# A nanobody against a STAS/SEC14 domain-containing protein

The target, a STAS/SEC14 domain-containing protein from Bacteroidota: MKNNLLYKIKKDSKGDYLYIKSDDIITLESKINLLESFKNNKALPRNLRIFDSAGSSKLSFTLSGVRELMKKATEVTEEFDSIKYAIILNTALYVAYVIFAETITANSKFSIKVFSTLKAAKIWLEK

The starting binder, a nanobody of 113 residues: QVQLQESGGGLVQPGGSLRLSCAASGTTSPILLMGWYRQAPGKERELVASILVDGTTNYAESVEGRFTISRDNVKNTLYLQMNSLKPEDTAMYYCRDLMTGSWGQGTQVTVSS

Computed backbone of the complex, before any changes:
């Protein structure tokens, strides 16, 4: 199965990272499908870095959906050394969703952070 | 600058109940995401429960079914109803504005026979 419809592979000074241009409406299913695409994928770096350009996108799910998504994320991350997920979001409610996700994954190998600028997100991903 | 003040802690017997309150001041807008943390002696602070402005909640496994988080958006006040309390619930309980990272000063809960 080809995964290039879910993300593009780009390169920076630290190697390969995944670039996602999120749709105007982000569904729980779309993010579950993304995470499922990482399972058993030996072509991906074991220290996976993800840049998600969501901007003004709407999330079509609730905090309970965020919990479900983060449970899946931590399960998938068991195959990796680490996953870092930087997301660009501007809508205050959906920023709060990501901060909740940060909170419930704080001690896991899966890290997610929300940013308002490309520069800040890229700096975090290159650490 | 948001200021947070907890109240309602105290000494209670196992199986008892307490209700904690956290008053938020210094803002006219509802705080988008709030939570309760606790810190037992010799332990790190842990998230107990959180609640979004729309009422959606999340609980730590250790308290699910026993604790209920709620909020009053008009008063900008956060609550934690604690039922069926156990000695292991003994801790300093903190209110937190998760959007800014601001902490209250804490209220002690002690469960002892």
């Amino acid at each position: 199965m080809k995964n290039n419809l879910l993300y593009k592979i780009k390169k920076d000074s630290k190697g390969d990272y995944l670039y996602i241009k999120s749709d105007d409406i982000i569904t729980l299913e779309s993010k579950i499908n993304l995470l499922e695409s990482f399972k058993n994928n030996k072509a991906l770096p074991r220290n996976l870095r993800i840049f998600d350009s969501a901007g003004s996108s709407k999330l079509s799910f609730t905090l309970s959906g965020v919990r479900e998504l983060m449970k899946k994320a931590t399960e998938v991350t068991e195959e990796f050394d680490s996953i870092k997920y930087a997301i660009i979001l501007n809508t205050a409610l959906y920023v709060a969703y990501v901060i909740f996700a940060e909170t419930i994954t704080a001690n896991s190998k899966f890290s997610i952070k929300v940013f308002s600028t490309l520069k800040a997100a890229k700096i975090w991903l290159e650490k | 600058q948001v200021q947070l003040q907890e109240s309602g802690g105290g000494l209670v017997q196992p199986g008892g109940s307490l209700r904690l309150s956290c008053a938020a001041s210094g803002t006219t807008s509802p705080i988008l995401l709030m939570g309760w943390y606790r810190q037992a002696p010799g332990k790190e602070r842990e998230l107990v429960a959180s609640i979004l402005v729309d009422g959606t909640t999340n609980y730590a496994e250790s308290v699910e079914g026993r604790f209920t988080i709620s909020r009053d958006n008009v008063k900008n006040t956060l609550y934690l109803q604690m039922n069926s309390l156990k000695p292991e619930d003994t801790a300093m309980y903190y209110c937190r504005d998760l959007m800014t990272g601001s902490w209250g000063q804490g209220t002690q809960v002690t469960v002892s026979s």

The site was a largely helical, hydrophobic face of the target, running from Leu63 and the charged Arg67 across Ala92, Leu93, Ala96, Tyr97, Ile99 and Phe100 to Thr103. The nanobody covered it with all three CDR loops and framework Leu47. Residues are numbered sequentially along each chain, not by an antibody scheme.

All structures and effects described here came from computation, and none from experiment. Each variant was made from the current lead, at first the starting binder, and compared with it.

## CDR1 and CDR2 on the hydrophobic face

L52V/T56I changed two CDR2 residues. Leu52 had packed against target Leu63, Leu93 and Tyr97, and Thr56 against Leu63. The variant ranked lower and had no reliable pose. Both new side chains were hydrophobic, so shape may have been the difficulty, but the two edits could not be judged separately.

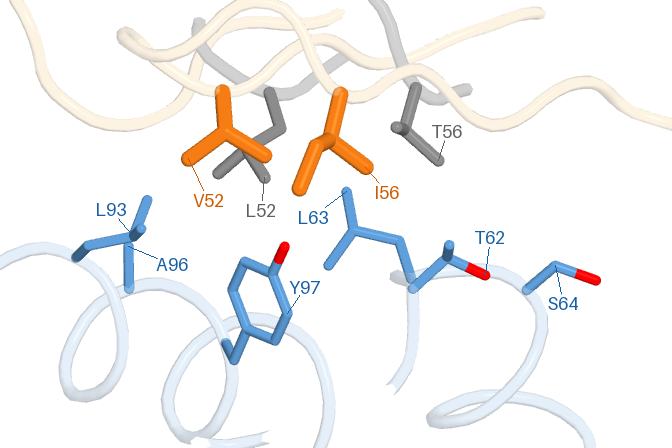
L52V/T56I near target Leu63, Leu93 and Tyr97, with old side chains gray, new ones orange and target residues blue. Throughout, dashed lines are the polar contacts of just the one model drawn; the text counts only contacts that most of the models share.

L33S/L52Q replaced CDR1 Leu33, which lay on target Ile99 and Phe100, together with Leu52. It was a far poorer predicted binder, and its placement was uncertain. Burying polar groups without partners is costly, which may explain the result of putting two against this oily surface.

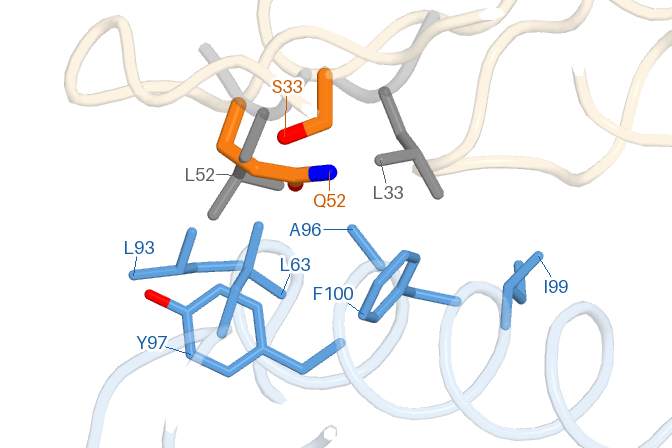
L33S/L52Q with target Leu63, Tyr97, Ile99 and Phe100.

D54T altered a CDR2 aspartate that only grazed target Tyr97. The edit was predicted to weaken binding and left no trustworthy pose. So light a contact did not explain the loss, though the carboxylate may have supported the loop's turn or favored the tyrosine hydroxyl nearby.

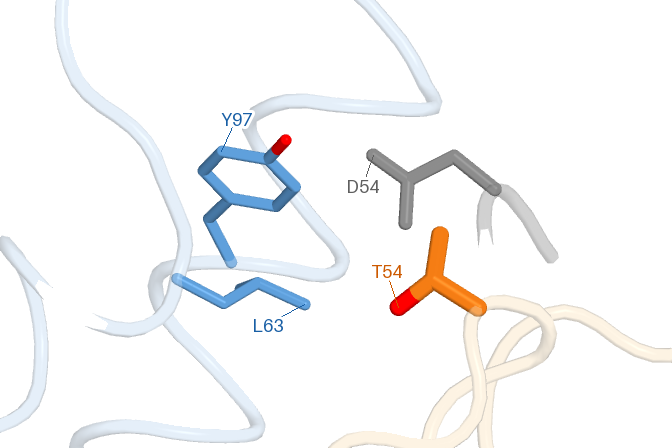
D54T beside target Leu63 and Tyr97.

L52T exchanged the leucine among target Leu63, Leu93 and Tyr97 for threonine. This variant ranked lower, with its contacts unresolved. A hydroxyl was probably a poor match for those mostly nonpolar neighbors.

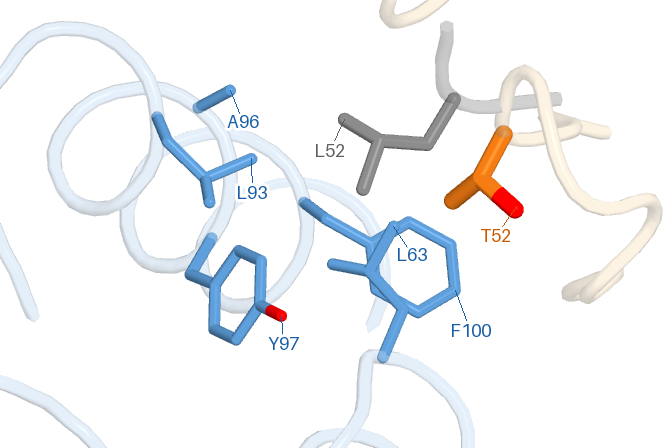
L52T among target Leu63, Leu93 and Tyr97.

L32E/L33H changed the CDR1 leucines that touched target Ala92 (Leu32) and Ile99 and Phe100 (Leu33). Predicted binding weakened greatly, and no dependable complex emerged. Those target side chains offered no partner for a carboxylate or a polar ring, so either edit could have been responsible.

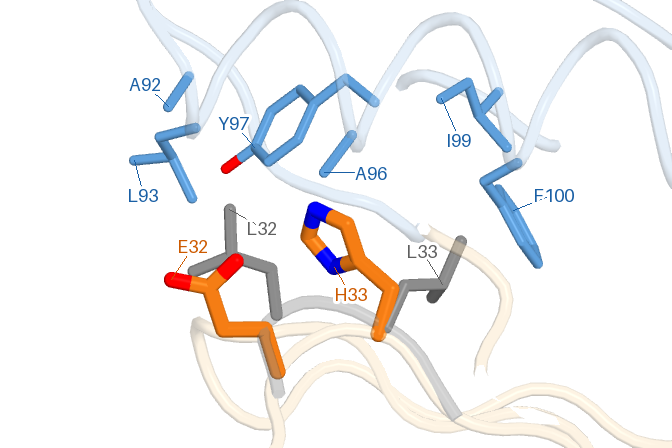
L32E/L33H laid onto the earlier pose, near target Ala92, Ile99 and Phe100.

## The three loops around target Ala96

M99W enlarged the CDR3 methionine that rested on target Ala96 and Ile99. The result was a poorer predicted binder that could not be placed with confidence. Methionine can bend to fit a helix surface, whereas the rigid indole may have been too bulky.

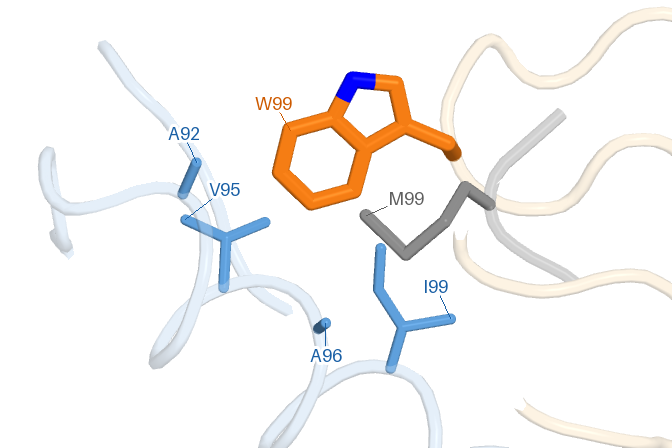
M99W next to target Ala96 and Ile99.

L33P put proline in place of the leucine on target Ile99 and Phe100. It ranked far lower and yielded no credible pose. Proline has less reach and restricts the backbone, so it may have both removed packing and distorted CDR1.

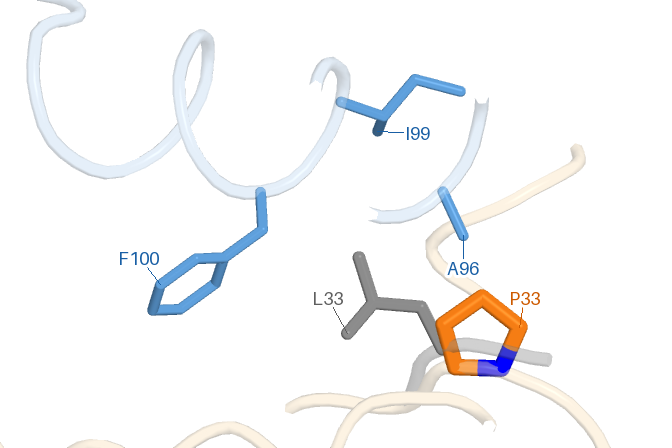
L33P laid onto the earlier pose, with target Ala96, Ile99 and Phe100.

T57I/M99D combined an edit at CDR2 Thr57, which brushed target Arg67, with one at the methionine on target Ala96 and Ile99. The pair was predicted to weaken binding greatly, and the pose was uncertain. A charge against nonpolar side chains was a plausible cause, although T57I may have contributed.

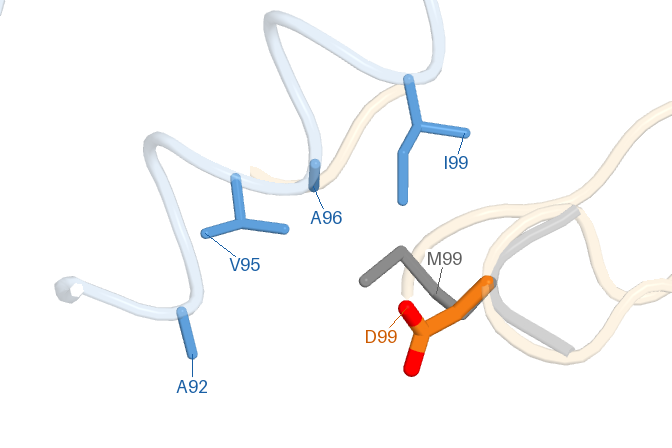
M99D laid onto the earlier pose, near target Ala96 and Ile99.

L52Y introduced an aromatic ring where leucine had met target Leu63, Leu93 and Tyr97. This was a much poorer predicted binder, without a reliable pose. The space probably could not hold so large a side chain. The starting binder remained the current lead.

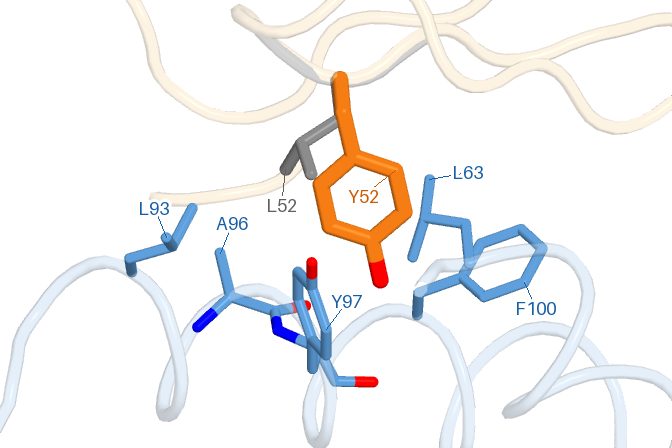
L52Y laid onto the earlier pose, among target Leu63, Leu93 and Tyr97.

## CDR2 beside target Leu63

T56S removed a methyl group from the threonine that packed on target Leu63. The variant ranked far higher and became the current lead. Ser56 kept that packing and added a hydrogen bond to the Leu63 backbone. Elsewhere, binder Leu52 gained contact with target Ala96, while binder Asp54 packed on target Leu93 and hydrogen-bonded to Tyr97. Losing the methyl may have let the whole loop settle more closely, which would explain how a smaller residue produced more contacts.

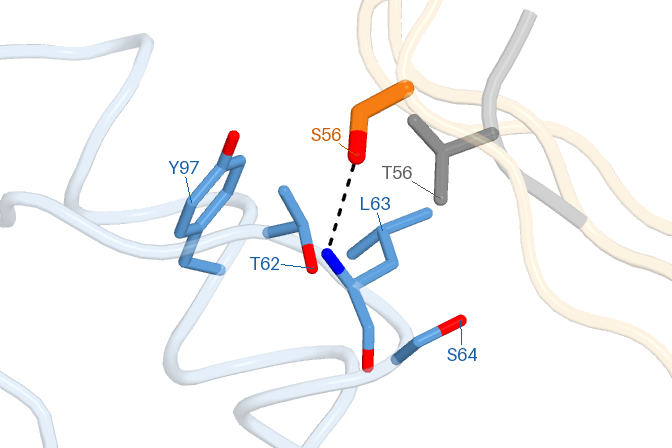
T56S with target Thr62, Leu63, Ser64 and Tyr97.

S56G removed the side chain of that serine, which had packed on target Leu63 and bonded to its backbone. The edit was predicted to weaken binding sharply, and the complex became ill-defined. Glycine lacks a hydroxyl and loosens the backbone, so small size alone was apparently not enough.

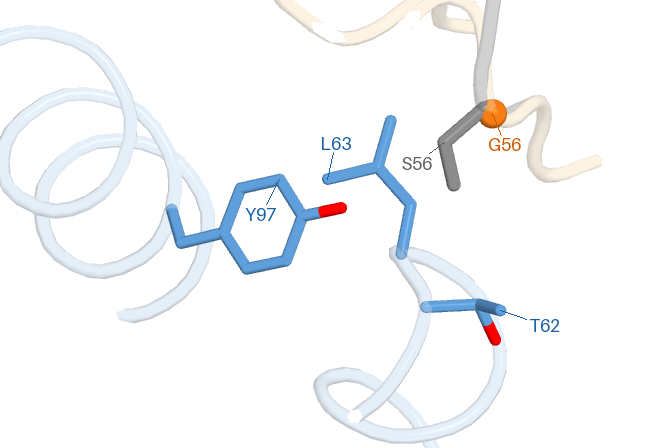
S56G laid onto the earlier pose, near target Thr62, Leu63 and Tyr97.

I51L/S56N changed the same serine and also CDR2 Ile51, which had only a marginal contact with target Leu63. It ranked far lower, with no convincing placement. Asparagine may have been too long to reproduce the serine's hydrogen bond, or leucine may have disturbed the loop's base.

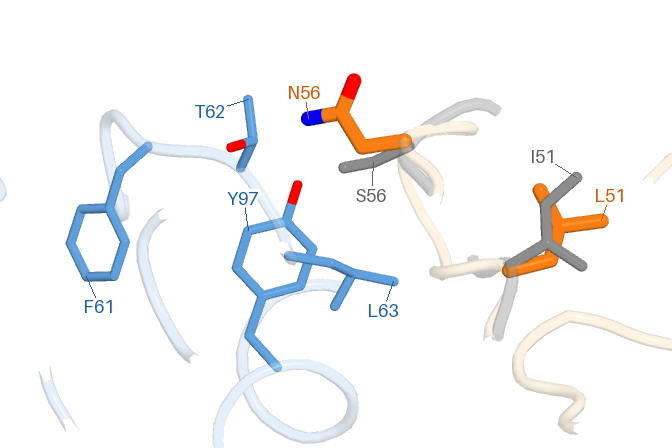
I51L/S56N laid onto the earlier pose, near target Phe61, Thr62, Leu63 and Tyr97.

## CDR2 facing target Arg67

N58Y replaced an asparagine that, in the current lead, packed on target Leu63, Arg67 and Phe100 and hydrogen-bonded to Ser64 and Arg67. The variant was a far poorer predicted binder, and its contacts could not be established. The ring probably crowded a spot suited to a short polar group.

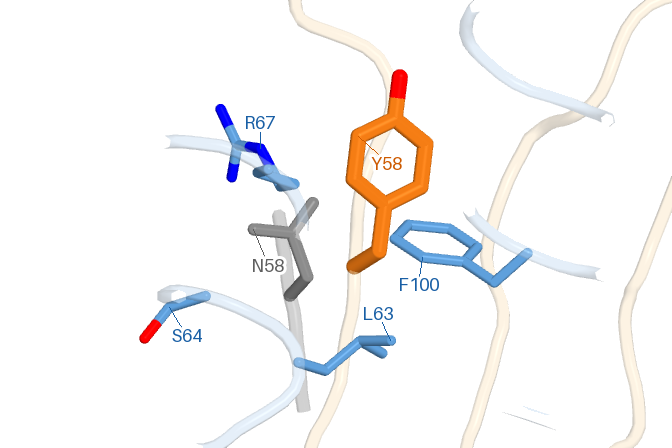
N58Y with target Leu63, Ser64, Arg67 and Phe100.

N58D gave the same position, with its bonds to target Ser64 and Arg67, a negative charge at almost the same size. It was predicted to strengthen binding and was carried forward alongside T56S. Asp58 kept the packing on target Leu63, Arg67 and Phe100 and formed a salt bridge with Arg67. The charge pairing apparently outweighed the loss of the bond to Ser64.

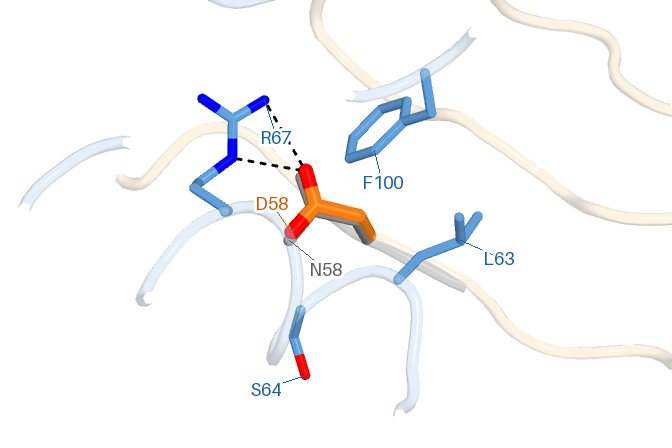
N58D with target Leu63, Ser64, Arg67 and Phe100.

## CDR2 positions 51 and 52, and CDR1 position 29

I51N made a polar residue of the isoleucine that just reached target Leu63. The variant ranked much lower and gave no dependable pose. That faint contact could hardly account for the drop. Isoleucine here usually packs into the nanobody's own core, so the edit may have undermined the support for CDR2.

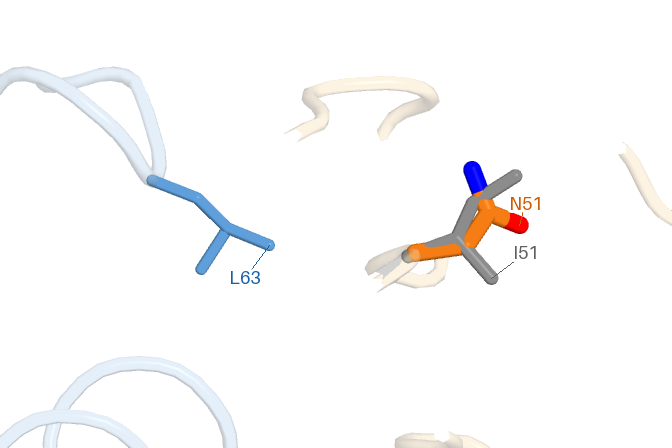
I51N laid onto the earlier pose, beside target Leu63.

S29E/L52V changed CDR1 Ser29, which had no persistent target contact, and Leu52, which by then packed on target Leu63, Leu93, Ala96 and Tyr97. This was a better predicted binder, and it became the current lead. Glu29 likewise made no lasting contact, and Val52 touched only Leu63 and Tyr97. Binder Asp54 gained packing on target Tyr97, while binder Leu33 lost a contact with target Leu63.

These contacts did not clearly explain the gain, and neither edit could be credited alone. L52V had earlier ranked lower when paired with T56I, which suggested that valine's value depended on the surrounding sequence.

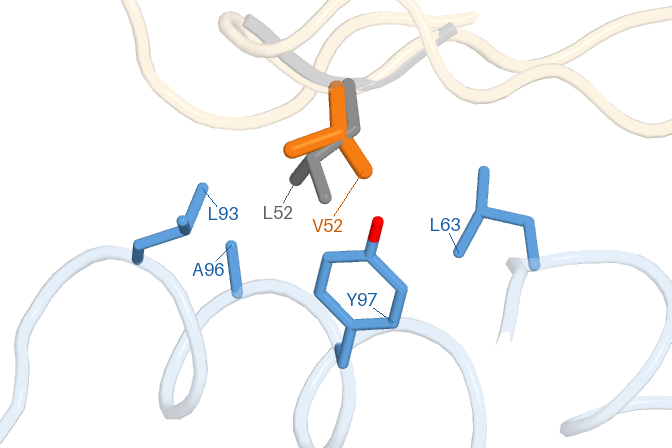
L52V among target Leu63, Leu93, Ala96 and Tyr97.

V52D placed a charge where valine had packed on target Leu63 and Tyr97. It was predicted to weaken binding greatly and was not kept. The pose shifted, and Asp52 held no stable contact with the target. Binder Leu33, Ser50 and Asp54 also lost their packing on target Ile99, Phe100 and Leu93, respectively. The cost of burying a carboxylate probably displaced the nanobody.

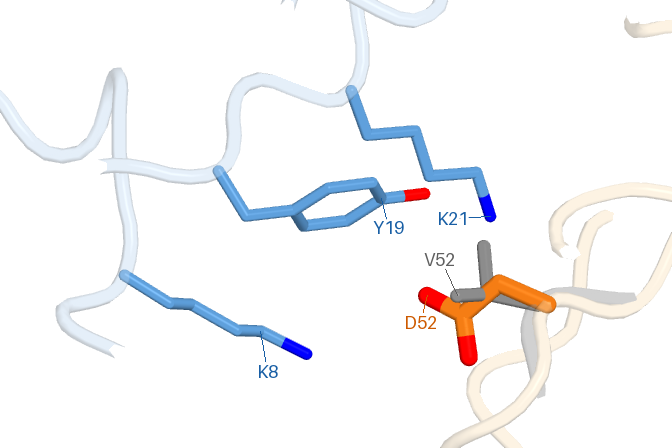
V52D with the old binder laid onto the new pose, showing target Lys8, Tyr19 and Lys21.

## What the target wants from a binder

The best design carried S29E/L52V/T56S/N58D, ranked far higher than the start and had a confidently predicted interface.

Its sequence: QVQLQESGGGLVQPGGSLRLSCAASGTTEPILLMGWYRQAPGKERELVASIVVDGSTDYAESVEGRFTISRDNVKNTLYLQMNSLKPEDTAMYYCRDLMTGSWGQGTQVTVSS

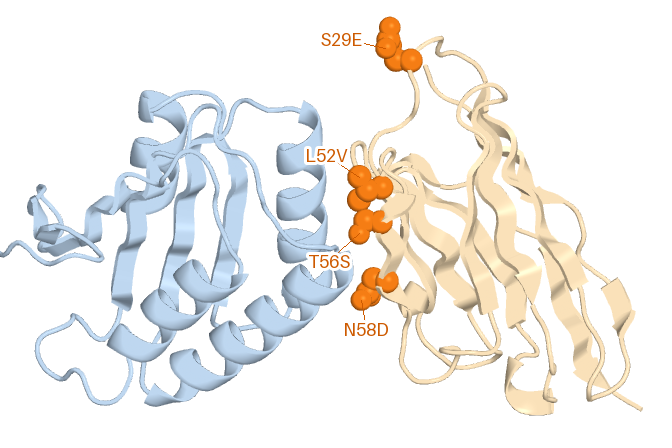
The whole final complex, with the target pale blue, the binder pale orange and side chains that differ from the start as orange spheres.

The predictions favored an aliphatic cover for the target's hydrophobic face. Binder Leu32 lay on target Ala92, Leu33 on Ala96, Ile99 and Phe100, and Met99 on Ala96 and Ile99, with binder Ser50 also touching Phe100. Binder position 52, against target Leu63 and Tyr97, suited a modest nonpolar side chain, leucine or valine depending on context. Behind it, Ile51 was best left alone.

Polar residues were favored where they had a specific partner and the right size. Binder Ser56 bonded to the backbone of target Leu63 and gave the largest single predicted gain. Binder Asp54 bonded to target Tyr97, and binder Asp58 paired with target Arg67. Glu29 had no demonstrated role of its own.

The predictions argued against polar or charged groups at binder positions 51 and 52 and, on the evidence of paired edits, at 32, 33 and 99. They also disfavored large aromatic rings at 52, 58 and 99, proline at 33, threonine at 54 and glycine at 56.